# Designing a minibinder for a Bacteroidales DUF1232 protein

Target, a DUF1232 domain-containing protein from Bacteroidales (possibly a single domain): MDILSNVFGSPEQLWQYIKQYAVKAGRETTRTVLELYYVVKAPTTPVVDKVIIIGALAYQLLPKDLLSRNKFGILGLADNVATLAIAYNRVKHRVTPEIRTQVEDILNQWFTLIP

Starting minibinder, 81 residues: QQEEEEEEEEEEEMLRQMRFILKIIKKVLKLEKKAHKKMTKNGDEDEEDIEIIAEIIAKLEKLLSALEEQIEELERSLESQ

Co-folded model of the target and the binder:
């Protein structure tokens, strides 16, 4: 049983959270999330790195917009980007050219850009 | 009557979504806490990694608490209808 299915129920469920997140986050933050997604799927990624990535993705991706505004403020979510950046800096050396190409193709599909 | 019925259906769907997300957060916390405990038991682990995971746990626990409070409020609202 892979670690993503154990936590998120299915890889498809995590993928839907990433896609919903992309609507709000913009291209470059979404790039970071997608690169982390593929790093966590790679068999060669150490378990410690996978644990860090999963925690950061869960915190970043789970929809906090379901919370009322007062509970949202209590949570102190101003540092969401910092959490994601910490995880990314830990594992960015594992982002291969293959991952970069795959992620760029997805970003082009999800973000209609006029270059 | 129809407007009230539609609002109640929206609240029930929101509650289902919140409960599903709560389940995921609890599973993630279980994973994070297990890893943190194993790493602190093993003397070879990187202190920076231990601290990063501890910070992630703290953030997820705040999210969990906020979500649990919201779920309880919504459950009370639906109960009074």

The site is largely hydrophobic. Its center is a target helix bearing V51, I52, G55 and Y59, followed by a looping stretch around target L62 and L67. Target K71 and R90 place positive charges at its edges. The binder lays two helices across this surface.

All structures and effects here come from computational assessment of the interface, not from experiments. Each candidate is built on the current lead, initially the starting design, and its substitutions are kept only if it improves on that lead. Residues belong to the binder unless marked as the target's.

## The rim and the central helix

What happens with M18->F and E73->R, where M18 rests against target L66 and E73 forms a salt bridge with target K71?

Result: The pair is predicted to diminish binding. F18 touches target L66 and L67, but R73 has no steady partner, and Q70 loses its hydrogen bond to the backbone of target S68. Either substitution could be responsible.

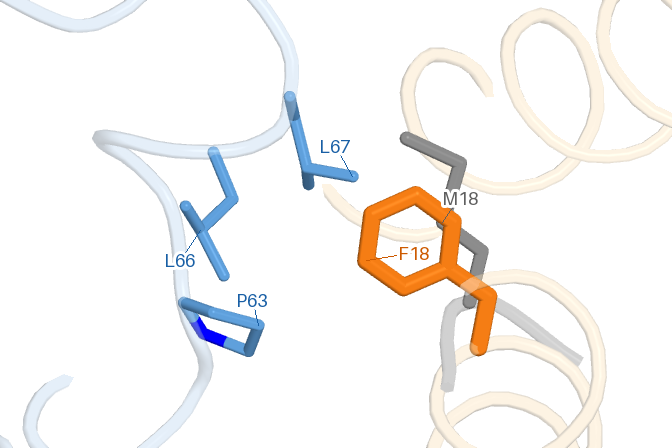
M18->F beside target P63, L66 and L67, with the old side chain gray, the new one orange and target residues blue. Here and below, any dashes link polar atoms that lie close in one sampled model; some don't hold up in repeat predictions, and the text doesn't count them.

How does K27->H with I56->K fare, given that K27 contacts target V7 and I56 covers target I52 and G55?

Result: This candidate is far less likely to bind, by the model. It cannot be placed reliably, so its contacts are unknown. Burying lysine's charge in the hydrophobic center is a plausible cause.

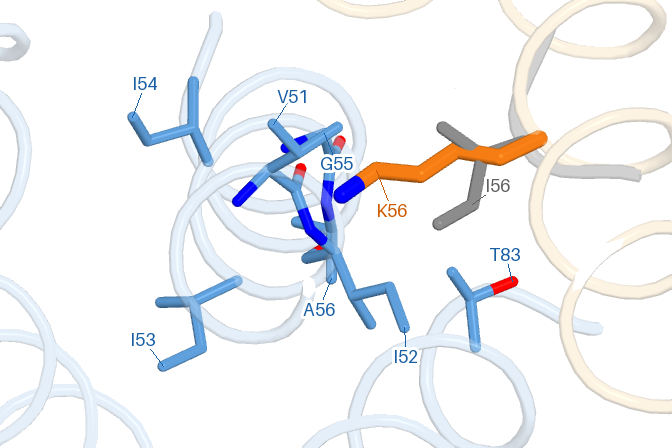
I56->K overlaid on the earlier design's pose, near target I52 and G55.

K62 only grazes target L75. What does K62->L do?

Result: Predicted binding stays about the same. L62 settles against target L75 and A66 meets target K71, while K59 leaves target T83. These changes may offset one another.

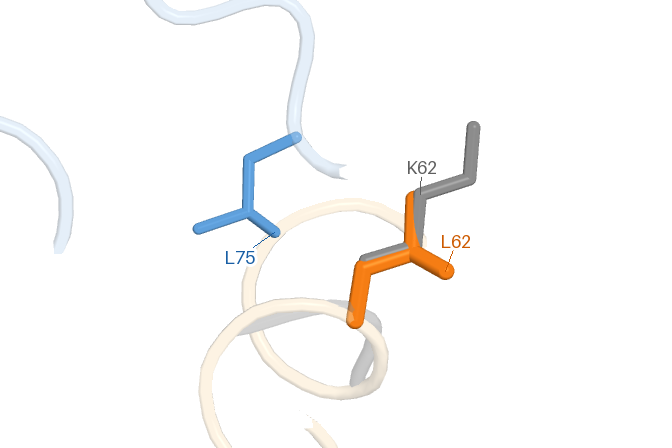
K62->L beside target L75.

D49 touches target V48 and pairs with target R90, while I53 lies against target V51 and I52. What follows from D49->E plus I53->K?

Result: Together they are predicted to diminish binding sharply. No dependable arrangement of the complex emerges. Since glutamate preserves the charge at 49, the likelier culprit is lysine facing nonpolar side chains.

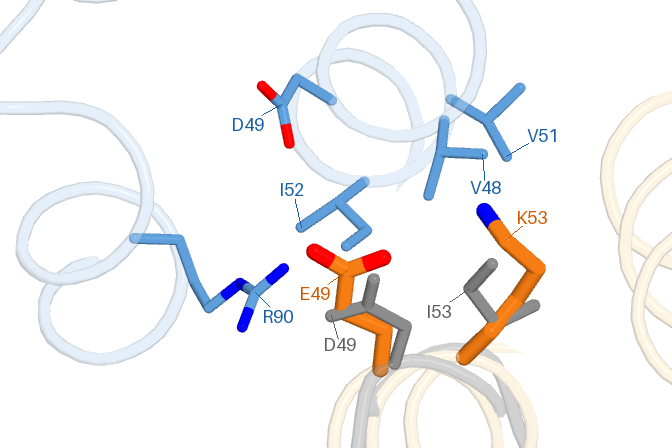
I53->K and D49->E overlaid on the earlier design's pose, near target V48, V51, I52 and R90.

What about I25->L with L60->M, where I25 meets target L62 and L60 meets target A58 and Y59?

Result: By the model, the candidate is less likely to bind. L25 retains its partner, but M60 keeps only target Y59, and V28 loses target V7. Both substitutions remain hydrophobic, suggesting that shape matters too.

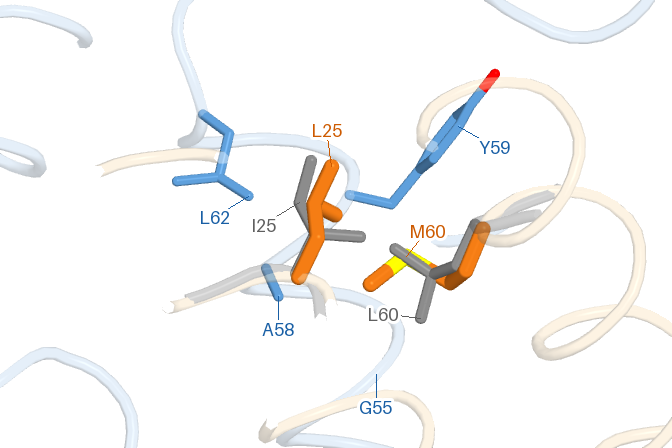
L60->M and I25->L with target A58, Y59 and L62.

## Polar contacts across the site

Q70 touches target L67, S68 and K71, and hydrogen-bonds to both the backbone and side chain of that serine. What does Q70->A change?

Result: The substitution is predicted to diminish binding. A70 touches target F72, while L63, A66 and E69 each lose a contact. A methyl group cannot make glutamine's hydrogen bonds, which probably steady this end of the interface.

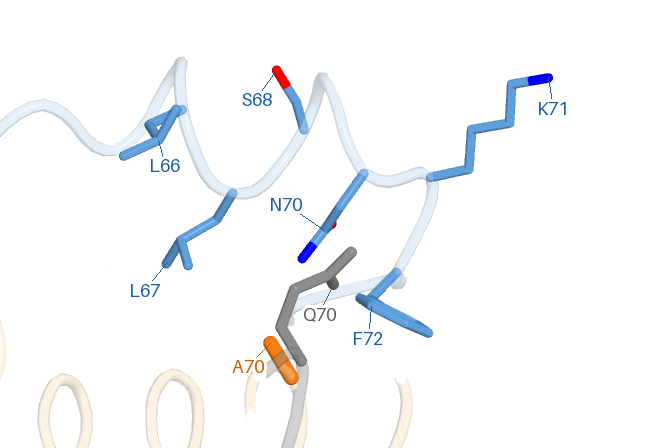
Q70->A near target L67, S68, K71 and F72.

Q17 makes only glancing contact with target L66. How does Q17->L fare?

Result: Binding becomes less likely, by the model. L17 and M14 both engage target L66, but I24, L63 and A66 lose target Y17, L75 and L67, respectively. The local gain may come at the expense of the wider fit.

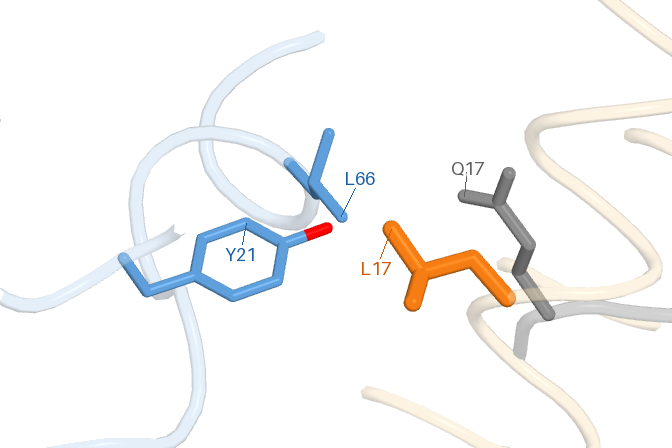
Q17->L with target Y21 and L66.

What does K62->R do in place of the lysine that skims target L75?

Result: Modelled binding is essentially unchanged. R62 forms a salt bridge with target D79, which may add little at a rim where water competes for both charges.

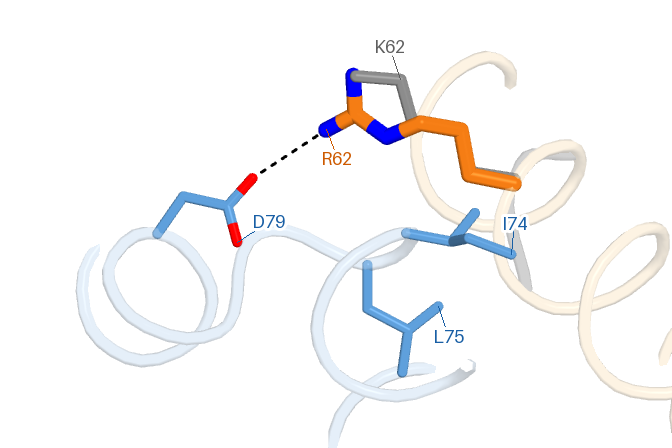
K62->R near target I74, L75 and D79.

Q17 brushes target L66, while E32 touches target V51 and hydrogen-bonds to the backbone of target G55. What comes of Q17->D with E32->D?

Result: The model makes this candidate far less likely to bind. Its placement is uncertain. Aspartate at 32 may be too short to reach the target backbone, though the new charge at 17 could also contribute.

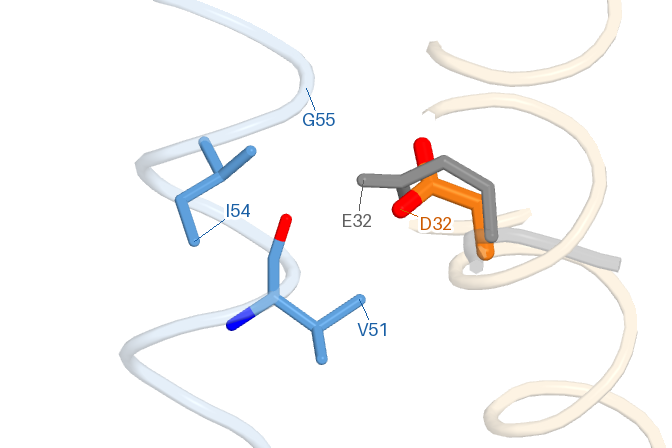
E32->D with target V51, I54 and G55.

What happens when E73->T replaces the glutamate paired with target K71?

Result: Predicted binding holds roughly steady. T73 makes no lasting contact, and L63 and Q70 lose some interactions. However, E69 takes over the salt bridge to target K71, perhaps compensating.

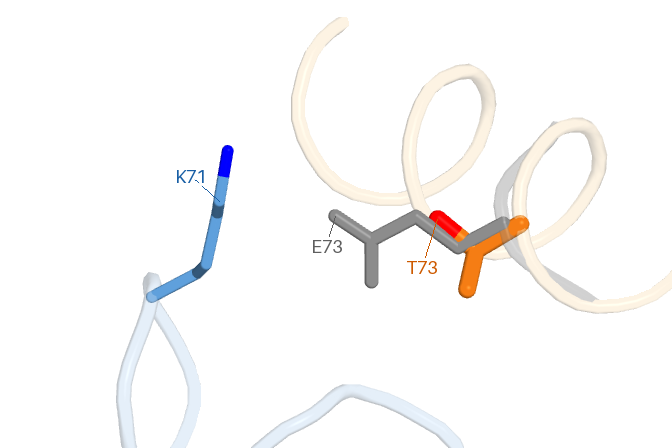
E73->T beside target K71.

## Around target V7, V51 and R90

K27 lies against target V7, and A35 against target V51. What do K27->R and A35->Q do together?

Result: They are predicted to boost binding, and this candidate becomes the current lead. Both positions keep their partners, while Q70 loses touch with target K71. These contacts do not explain the gain, and neither substitution can be credited alone.

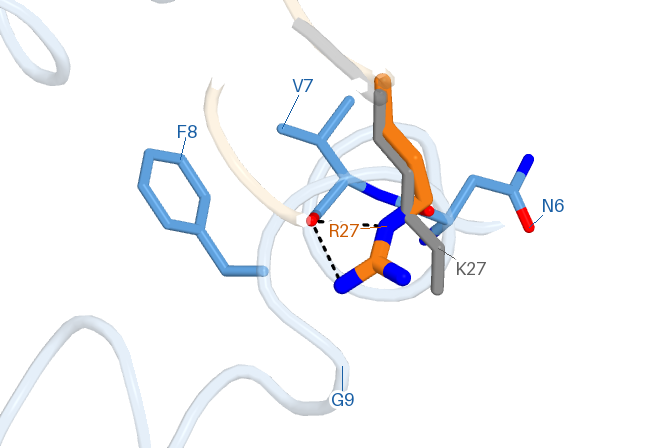
K27->R beside target N6, V7, F8 and G9.

Binder D49 touches target V48 and forms a salt bridge with target R90, while sitting near the target's own D49. What follows from D49->G?

Result: The candidate is more likely to bind, by the model, and becomes the current lead, retaining R27 and Q35. G49 scarcely reaches target I52 and R90, but D46 and E48 now both pair with that arginine. Removing the aspartate probably relieves repulsion from target D49 while neighboring acids supply the attraction.

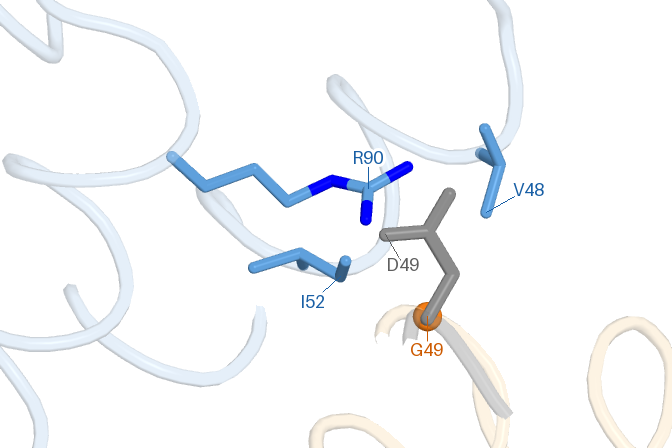
D49->G near target V48, I52 and R90.

D46, in the binder's loop, pairs with target R90, and I56 covers target I52 and G55. How does D46->W with I56->S fare?

Result: This combination is predicted to diminish binding. W46 spreads over target V48, I52 and R90, but S56 hardly reaches target G55. The salt bridges to target R90 disappear, as does E32's backbone hydrogen bond. Lost charge pairing and a hollow in the center may both contribute.

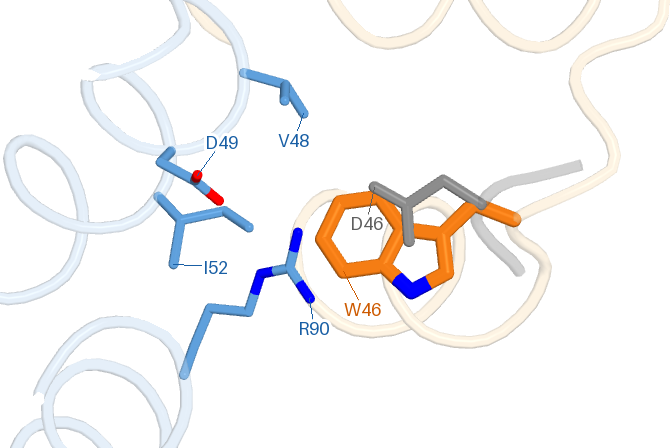
D46->W with target V48, D49, I52 and R90.

E55 sits just within reach of target I86. What does E55->Y do?

Result: The candidate is about as likely to bind, by the model. Y55 lies against target T83 and I86, and binder I52 gains target R90, but K59 loses target T83. The ring may largely trade one contact for another.

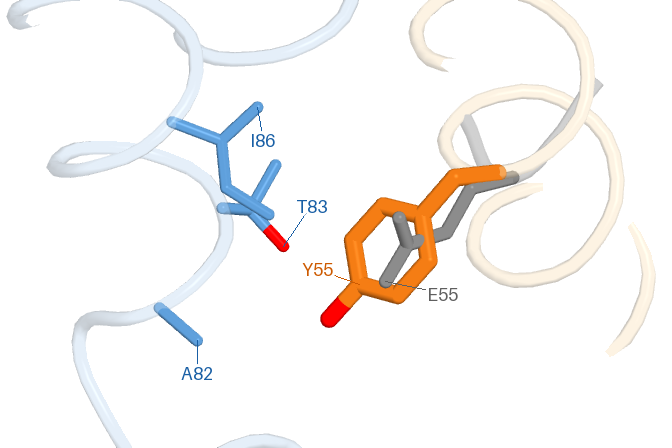
E55->Y beside target A82, T83 and I86.

## Around target S68 and K71

Q70 touches target L67 and K71 and hydrogen-bonds to target S68. What happens with Q70->F?

Result: It is predicted to diminish binding greatly. The binder shifts, with F70 meeting target L77 instead. Distant contacts also break: I25 with target L62, L31 with target I3, and E48 with target R90. As with alanine, the hydrogen bonds are gone, and the bulky ring probably adds to the disruption.

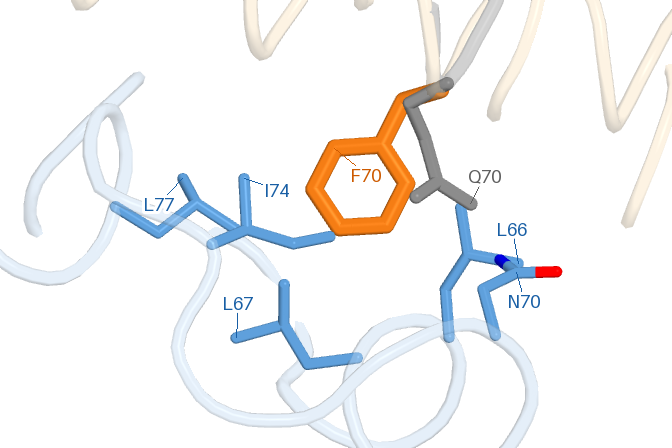
Q70->F near target L67, I74 and L77, with the earlier binder overlaid on the candidate's pose.

E69 rests against target K71. What does E69->M change?

Result: Little changes in predicted binding. M69 finds no stable partner, and Q70 loses target L67 and its backbone hydrogen bond. Its remaining bond to the side chain of target S68 may suffice.

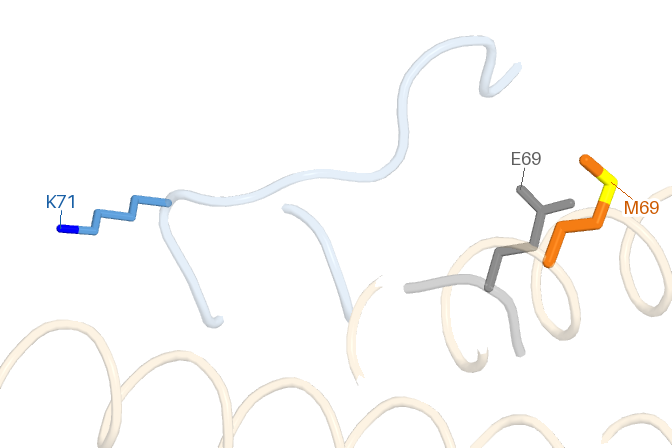
E69->M beside target K71.

## The whole interface

The best design carries K27->R, A35->Q and D49->G. By the model, it is far more likely to bind than the starting design.

Final sequence: QQEEEEEEEEEEEMLRQMRFILKIIKRVLKLEKKQHKKMTKNGDEDEEGIEIIAEIIAKLEKLLSALEEQIEELERSLESQ

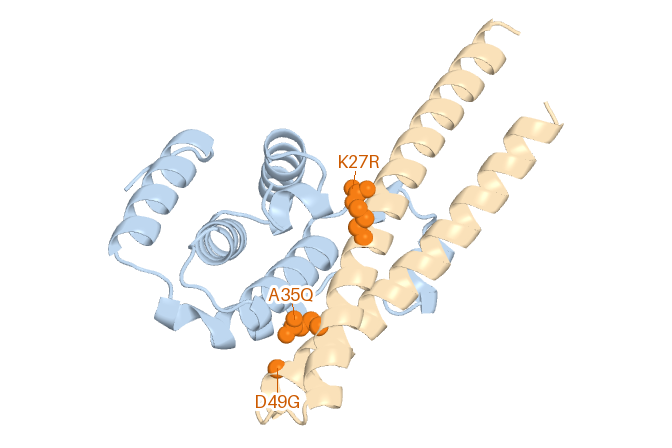
The final complex, with the target pale blue, the binder pale orange and side chains that differ from the start as orange spheres.

The predictions favor a closely fitted hydrophobic center. I21, I24, I25, V28 and L31 supply it from the first binder helix, and I52, I53, I56, L60 and L63 from the second. Candidates with lysine at 53 or 56, serine at 56 or methionine at 60 all fare worse, although each carries another substitution.

Around that center, the predictions favor polar side chains with enough reach. Q70, bonded to target S68, has the clearest support, so avoid nonpolar replacements there. In the final model, E32 bonds to the backbone of target G55, and R27 to that of target N6 and V7. R27 and Q35 are supported only as a pair.

Near target R90, the favored arrangement is acids at 46 and 48 with glycine at 49, avoiding a negative charge beside target D49. Positions 55, 62, 69 and 73 tolerate some change without predicted gain, and extra hydrophobic contact at the rim is neutral at 55 and 62 and unfavorable at 17.